Antibody Fv design against an Achromobacter GrlR family regulatory protein

The target is a GrlR family regulatory protein from Achromobacter: MLNGLWHLVFQVPGDHGGGAVVIDGGKALGGDAACTYIGKITEQDGEVSGELAIRYVNRAFPPLIPQLPNYTVVVIGRLDGKSLKLVGTLPGVPGAPEISITGTKHTDL

The starting Fv, numbered sequentially along each chain, is: VH: EVQLVESGGGLVQPGGSLRLSCAASGFTVSYSTMSWVRQAPGKGLEWVASILLWLRIIDYADSVKGRFTISADTSKNTAYLQMNSLRAEDTAVYYCARTKFFNAAMDLWGQGTLVTVSS VL: DIQMTQSPSSLSASVGDRVTITCRASQDIDYELAWYQQKPGKAPKLLIYSARILQSGVPSRFSGSGSGTDFTLTISSLQPEDFATYYCQQYYSNPKTFGQGTKVEIK

Here is the predicted structure of the unmutated complex.
């Protein structure tokens, strides 16, 4: 079940970041110390897709991606129980890496 | 397990050239900002150049513009500093450093390689 | 260019002392400041980034504060292994610039 509070880990080779998101009825709201995440994440038959707008809002902390404070991430992947495994891509940013995203459900809604 | 190893330093006459290499392991140079920072004997740290391949951002200190070229080879996971028209004031230990994809800090430094420019 | 001015240039302190090093930027750099420790013959080591965030593996006796133009590195209880030179560095804009360094000597 996709609805819930999710802890997220973002990974590229040799590096990682983290955040959290609440997903409720396809709406996703979350953030980290510096950025907010707002968008849609939906599921059908275990297949997950969506997109999030990432906005740099708390200037007391570095943005999640230093040279890219504001962007959209498109995600696809799978839900398995309380686990999410997603690949994120950054449309409109040529040469950007795919970002591995793993989620663990902390709380049901 | 992540590391940087510099090589290519040595003694060179004024006006000469050297190419420094910075081999990376445990991460991908194309998604990190790779920088060269130098330290003259008994002096502080001076940023020299940086490259971020995936955004095509390259910058140089004014003191080296037109003489030094930073580059990277993704197939070898290595950054380079081509140093031309060397001057005595370029004598320093040259460190390479990376800034992570997530965060804006130089969290990984190599051991440094000494460049001596002497007539 | 953004000039970074550290104070003091050097200091002597005893084990257990609280040590404070300041760094002033010539213009507002928000929180885009790092602190490094360098021991003789070694590469710099990142202690703090974003003015306040402790790098993983760095002892909790190190802390950073400040924003804008005035920044502080504090060692709450100086240890023998803290003998080193400390540098601040702005990464707000190119050229990236370092302070001139503060040498901490253990009495």
């Amino acid at each position: 079940m996709l609805n819930g509070l999710w802890h997220l880990v973002f990974q590229v080779p040799g590096d990682h970041g983290g955040g959290a998101v609440v997903i409720d009825g396809g709406k996703a709201l979350g953030g980290d110390a510096a950025c907010t995440y707002i968008g849609k994440i939906t599921e059908q038959d275990g297949e997950v897709s969506g997109e999030l707008a990432i906005r740099y809002v708390n200037r007391a902390f570095p943005p999640l991606i230093p040279q890219l404070p504001n962007y959209t991430v498109v995600v696809i992947g799978r839900l398995d129980g309380k686990s999410l495994k997603l690949v994120g891509t950054l449309p409109g940013v040529p040469g950007a890496p795919e970002i591995s995203i793993t989620g663990t459900k902390h709380t049901d809604l | 397990e992540v590391q940087l190893v510099e090589s290519g330093g040595g003694l060179v006459q004024p006006g000469g050239s050297l190419r420094l290499s910075c081999a990376a392991s445990g991460f991908t140079v194309s998604y990190s900002t790779m920088s060269w920072v130098r330290q003259a004997p008994g002096k502080g740290l001076e940023w020299v150049a940086s490259i971020l391949l995936w955004l095509r951002i390259i910058d140089y200190a004014d003191s080296v513009k037109g003489r030094f070229t930073i580059s990277a080879d993704t197939s070898k996971n290595t950054a380079y500093l081509q140093m031309n028209s060397l001057r005595a004031e370029d004598t320093a230990v040259y460190y390479c450093a990376r800034t992570k994809f997530f965060n804006a800090a130089m969290d990984l430094w190599g051991q440094g390689t000494l460049v001596t420019v002497s007539s | 260019d953004i000039q970074m001015t550290q104070s003091p240039s050097s200091l002597s302190a005893s084990v257990g002392d609280r040590v404070t090093i300041t760094c002033r930027a010539s213009q507002d750099i928000d929180y885009e400041l790092a602190w490094y420790q360098q021991k003789p013959g070694k590469a710099p080591k990142l202690l703090i980034y974003s003015a306040r965030i402790l790098q993983s593996g760095v002892p909790s006796r190190f802390s950073g504060s400040g924003s804008g133009t005035d920044f502080t590195l504090t060692i709450s209880s100086l240890q023998p292994e803290d003998f080193a030179t400390y540098y601040c560095q702005q990464y707000y804009s190119n050229p990236k610039t370092f302070g001139q360094g503060t040498k901490v000597e253990i009495k």

All structures and binding changes here come from a model's predictions for each variant, and none is measured.

The first round makes two replacements in CDR-H3, VH Phe101Tyr and Phe102His. Phe101 lies against target Val12, Ile65, Pro97 and Ile99, and Phe102 against target Phe10, Gln11, Asp15, His16, Gly17, Leu64 and Ile65. Both form backbone hydrogen bonds to target Asp15. The variant ranks lower, so the starting Fv remains the working design. The model cannot place the variant reliably. Both replacements bring polar groups into largely hydrophobic surroundings, a plausible cost, but their effects cannot be separated.

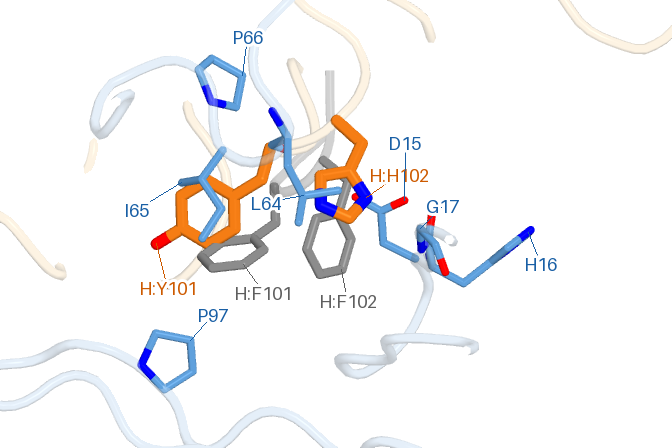
VH Phe101Tyr and Phe102His laid onto the earlier pose, with old side chains gray, new ones orange and target residues, including Asp15, Ile65 and Pro97, blue. Each close-up shows one of several predicted models, with close polar atoms joined by dashes; the description keeps to bonds found in a majority of the models.

Round two tries VH Asn103Ile, also in CDR-H3, where the asparagine only grazes target Pro62, Pro63, Leu64 and Pro66. The variant is predicted to bind more weakly. Its pose is uncertain, but a branched side chain may fit this part of the loop poorly despite the nonpolar neighbors.

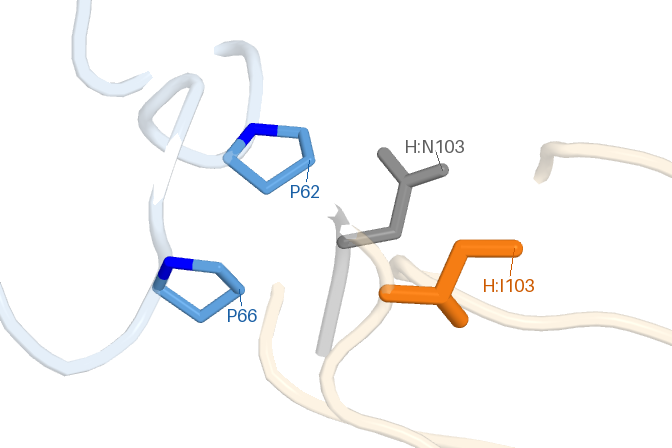
VH Asn103Ile beside target Pro62 and Pro66.

Round three makes VL Ser50Lys in CDR-L2, at a serine that lightly touches target Ala60, Phe61 and Pro62. By the model, this variant is less likely to bind. No dependable contacts emerge, though a long, charged side chain is probably hard to accommodate against this nonpolar stretch.

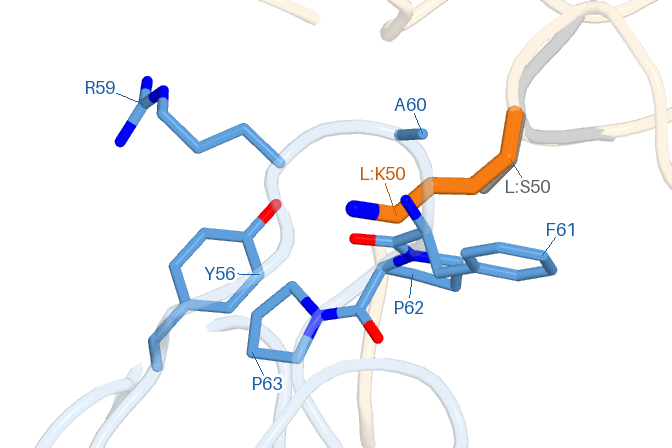
VL Ser50Lys laid onto the earlier pose, near target Arg59, Ala60, Phe61 and Pro62.

Round four pairs VH Gly26Val with VH Phe102Ile. Gly26, in CDR-H1, brushes target Pro13 and Gly14, while Phe102 spans the site around target Phe10, His16 and Leu64. The pair ranks lower. The model settles on no clear pose. Isoleucine may fail to cover the surface that a flat ring covers, although the valine could also contribute.

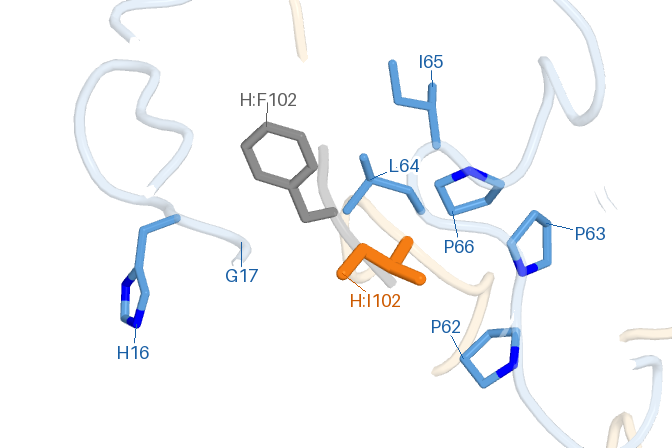
VH Phe102Ile laid onto the earlier pose, near target His16, Gly17, Leu64 and Ile65.

Round five exchanges aromatics, with VH Tyr31Trp in CDR-H1 and VH Trp54Phe in CDR-H2. Tyr31 rests on target Pro97, and Trp54 covers target Ile65, Leu68, Val93, Gly95, Ala96 and Pro97. Predicted binding is weaker. The new contacts are uncertain: phenylalanine may underfill the broad hydrophobic patch, or the added tryptophan may crowd its edge.

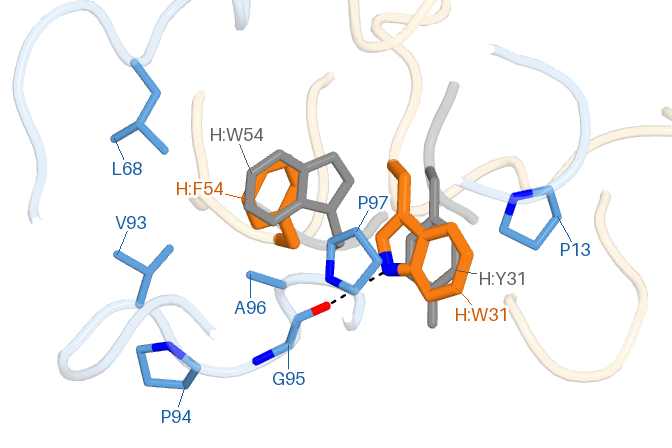
VH Tyr31Trp and Trp54Phe with target Pro13, Leu68, Val93 and Pro97.

Round six makes VH Thr28Ile in CDR-H1, where the threonine only just reaches target Pro13. The variant ranks higher and becomes the working design. Isoleucine now packs against that proline, probably because a larger, wholly nonpolar side chain suits its ring better than one bearing a hydroxyl.

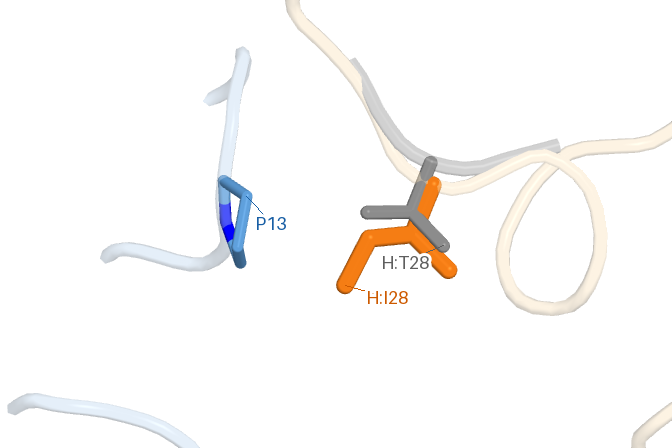
VH Thr28Ile beside target Pro13.

Round seven combines VH Ile28Leu, at the contact with target Pro13, and VH Trp54Gln, over the patch around target Leu68, Val93 and Pro97. The variant is predicted to bind far more weakly. It has no reliable pose. Trading a broad indole for a polar amide seems the likelier cause, although the leucine is not tested alone.

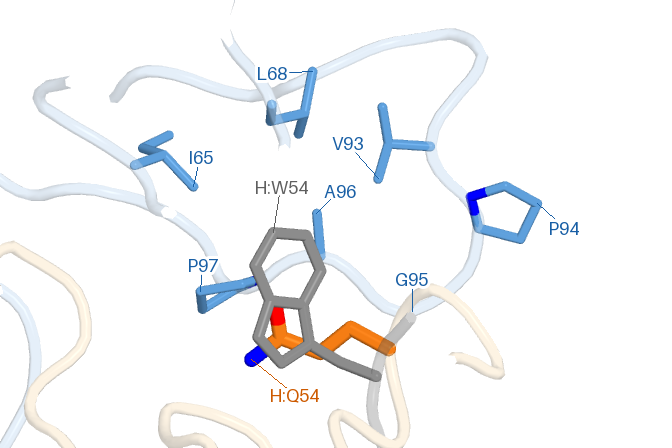
VH Trp54Gln with target Ile65, Leu68, Val93 and Pro97.

Round eight tries VL Ile53Phe in CDR-L2, where isoleucine leans on target Phe61. It ranks about the same, and the working design keeps isoleucine. The new ring meets the same target residue, and VH Phe101 gains packing against target Asp15. An aromatic pairing apparently adds little to the existing hydrophobic contact.

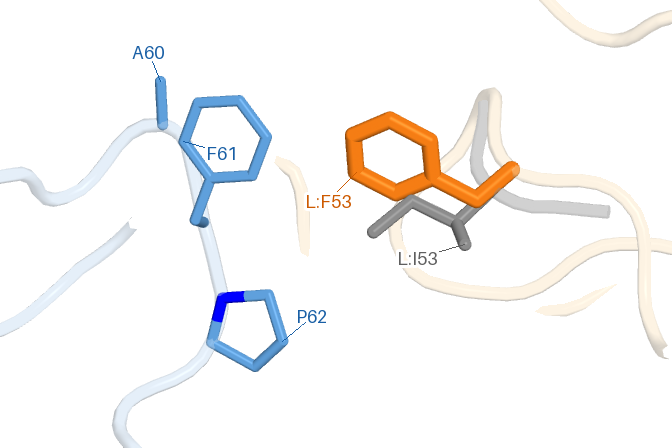
VL Ile53Phe with target Ala60, Phe61 and Pro62.

Round nine makes VH Ile57Lys in CDR-H2 and VL Arg52Phe in CDR-L2. In the working design, Ile57 has no consistent target contact, whereas Arg52 hydrogen bonds to the backbone of target Ala60. The model finds this variant less likely to bind and leaves its placement unclear. A phenylalanine side chain cannot donate a hydrogen bond, which may matter, but the lysine cannot be ruled out.

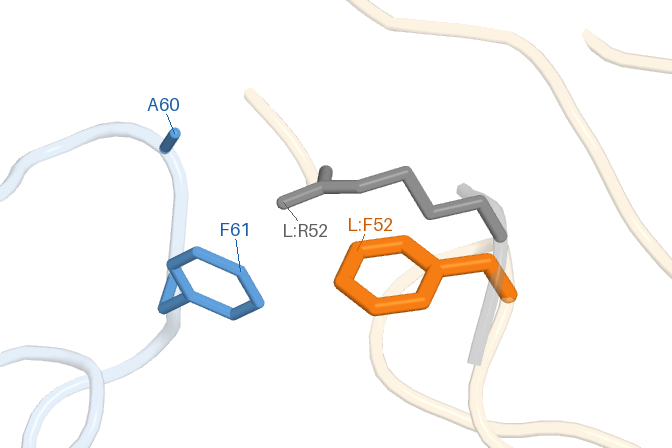
VL Arg52Phe beside target Ala60 and Phe61.

Round ten joins VH Phe102Leu to VL Asp30Glu. The phenylalanine sits among target Phe10, His16, Leu64 and Ile65, and the aspartate, in CDR-L1, forms a salt bridge with target Arg59. The variant ranks far lower. Without a trustworthy pose, the inference is that shape matters at one or both sites, since leucine preserves hydrophobicity and glutamate preserves charge.

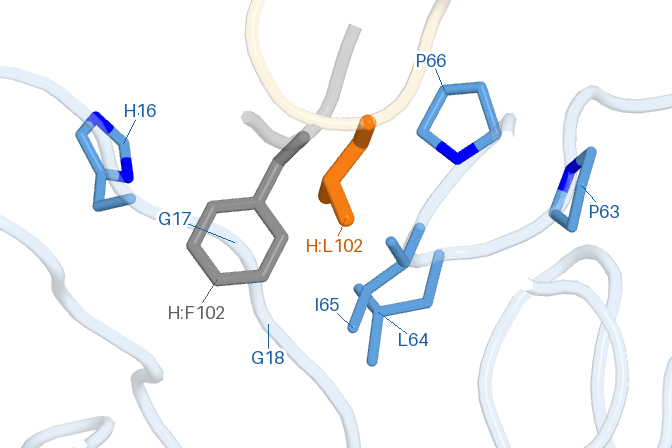
VH Phe102Leu laid onto the earlier pose, near target His16, Gly17, Leu64 and Ile65.

Round eleven makes VL Asp30Thr alone, at the same salt bridge with target Arg59. It is predicted to bind more weakly. Its contacts are unresolved, but the loss of the charge pair is a natural explanation, as threonine is neutral.

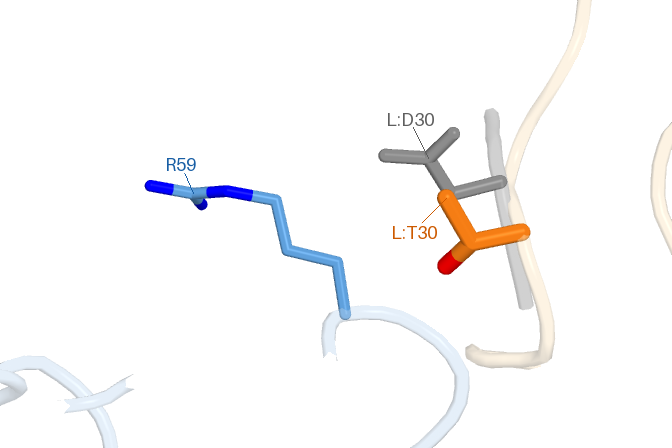
VL Asp30Thr beside target Arg59.

Round twelve makes VH Phe102Met alone, replacing the ring that lies between target His16 and Leu64. By the model, the variant is far less likely to bind. No firm pose results, and flexible methionine presumably cannot stand in for a rigid, flat ring. This isolates the importance of the position and agrees with the lower ranks of the variants carrying histidine, isoleucine or leucine there.

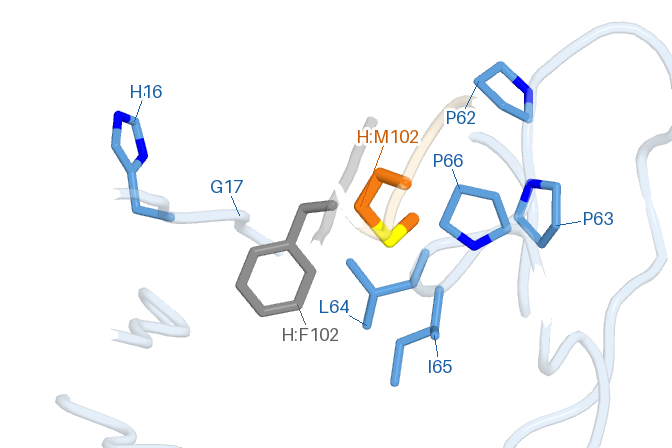
VH Phe102Met laid onto the earlier pose, near target His16, Gly17, Leu64 and Ile65.

Round thirteen makes VH Lys100Gly in CDR-H3, where the lysine lies against target Asp15 and forms a salt bridge with it. The variant is predicted to bind far more tightly and becomes the working design. Glycine hardly contacts that aspartate, but VH Arg98 gains a hydrogen bond to the backbone of target Gly14, and VL Tyr49 now meets target Pro62. VH Phe102 loses its contact with target Gly17. Removing the side chain, or freeing the backbone, may let the Fv settle in a way that outweighs the salt bridge.

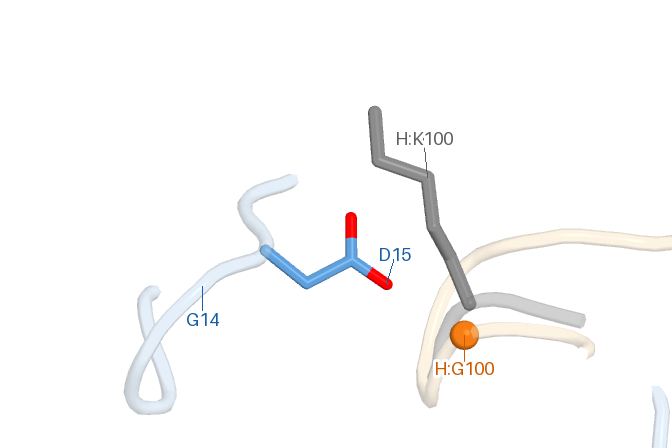
VH Lys100Gly with target Gly14 and Asp15.

Round fourteen pairs VH Thr33Ile in CDR-H1 with VH Asn103Ser. Thr33 skims target Gln67, and Asn103 at this stage skims target Asp15 and Pro66. The variant ranks higher, and both replacements enter the working design. The isoleucine packs against target Gln67, while the serine keeps the same light contacts. VH Asp107 also comes close to target Asp15, a possible repulsion. The added packing may explain the gain, as may a smaller residue at VH 103, where isoleucine ranks lower, but neither is isolated.

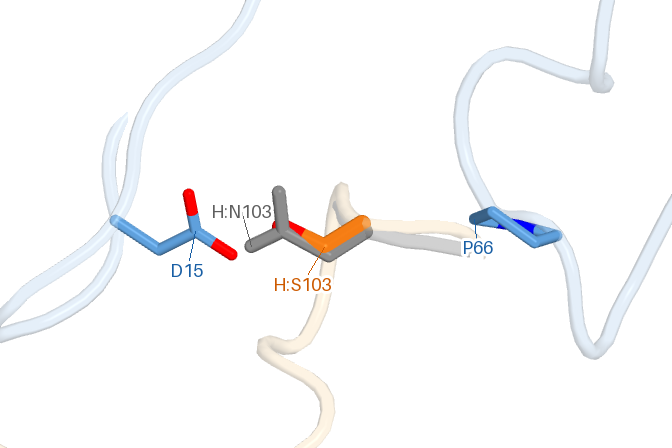
VH Asn103Ser with target Asp15 and Pro66.

Round fifteen tries VH Gly26Leu, at a glycine whose backbone now hydrogen bonds to that of target Gly14. Predicted binding is essentially unchanged, and glycine stays. Leucine loses the bond and only brushes target Pro13 and Gly14, suggesting a tolerant edge position. That points toward VH Phe102Ile as the cost in round four, although both the replacement and the background differ.

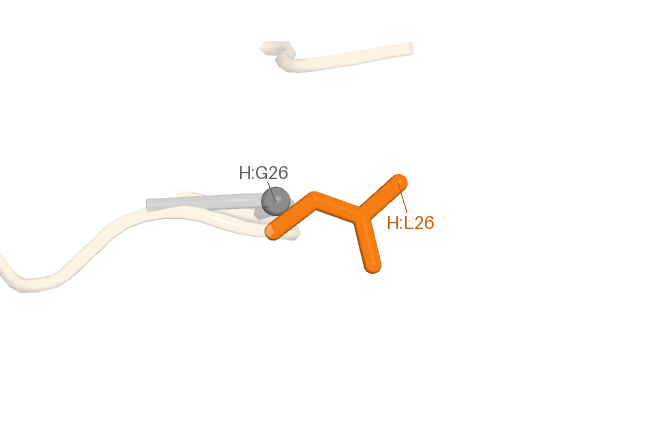
VH Gly26Leu, with no target residue close enough to be drawn.

Round sixteen makes VH Phe101Asp, at the ring that contacts target Val12, Ile65, Pro97 and Ile99. The variant ranks far lower and is not kept. The model gives no dependable placement. A short carboxylate would give up the ring's packing and be costly to bury among these nonpolar residues, which is consistent with the lower rank of the variant carrying the more mildly polar tyrosine.

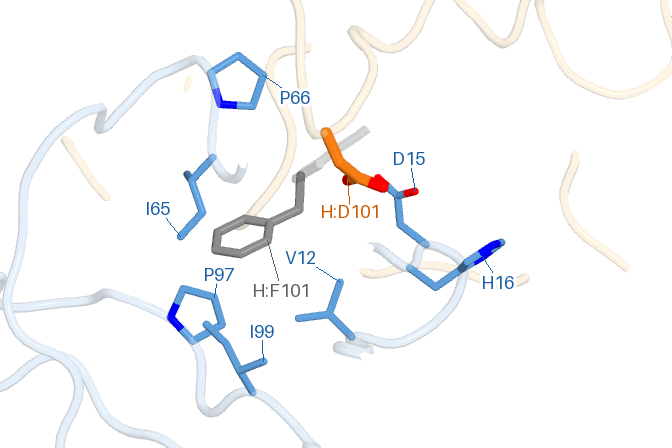
VH Phe101Asp laid onto the earlier pose, near target Val12, Asp15, Ile65, Pro97 and Ile99.

The best design overall comes from round fourteen and carries VH Thr28Ile, Thr33Ile, Lys100Gly and Asn103Ser, with VL unchanged. It ranks far higher than the start, and its interface is predicted with confidence.

Its sequence is: VH: EVQLVESGGGLVQPGGSLRLSCAASGFIVSYSIMSWVRQAPGKGLEWVASILLWLRIIDYADSVKGRFTISADTSKNTAYLQMNSLRAEDTAVYYCARTGFFSAAMDLWGQGTLVTVSS VL: DIQMTQSPSSLSASVGDRVTITCRASQDIDYELAWYQQKPGKAPKLLIYSARILQSGVPSRFSGSGSGTDFTLTISSLQPEDFATYYCQQYYSNPKTFGQGTKVEIK

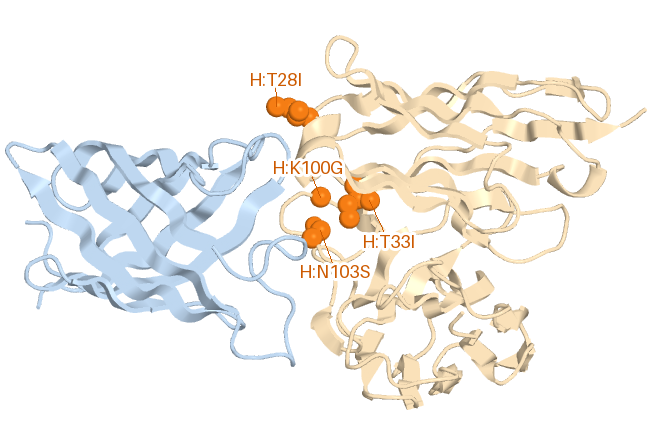
The whole final complex, with the target pale blue, the binder pale orange and side chains that differ from the start as orange spheres.

The predictions favor an aromatic core around target Ile65: phenylalanine at VH 101 and 102, and tryptophan at VH 54 reaching across target Leu68, Val93 and Pro97. Single replacements support both phenylalanines, while the case for tryptophan rests on its contacts and on paired replacements. Around this core, the model favors isoleucine at VH 28 against target Pro13, glycine at VH 100, and the combination of isoleucine at VH 33, against target Gln67, with serine at VH 103.

On VL, the predictions favor aspartate at 30 opposite target Arg59 and, less certainly, arginine at 52 for the backbone of target Ala60. Either isoleucine or phenylalanine at VL 53 serves against target Phe61. The choices to avoid, by the model, are polar or nonaromatic replacements in the core, isoleucine at VH 103 and lysine at VL 50, along with lysine at VH 100, even though it offers a salt bridge.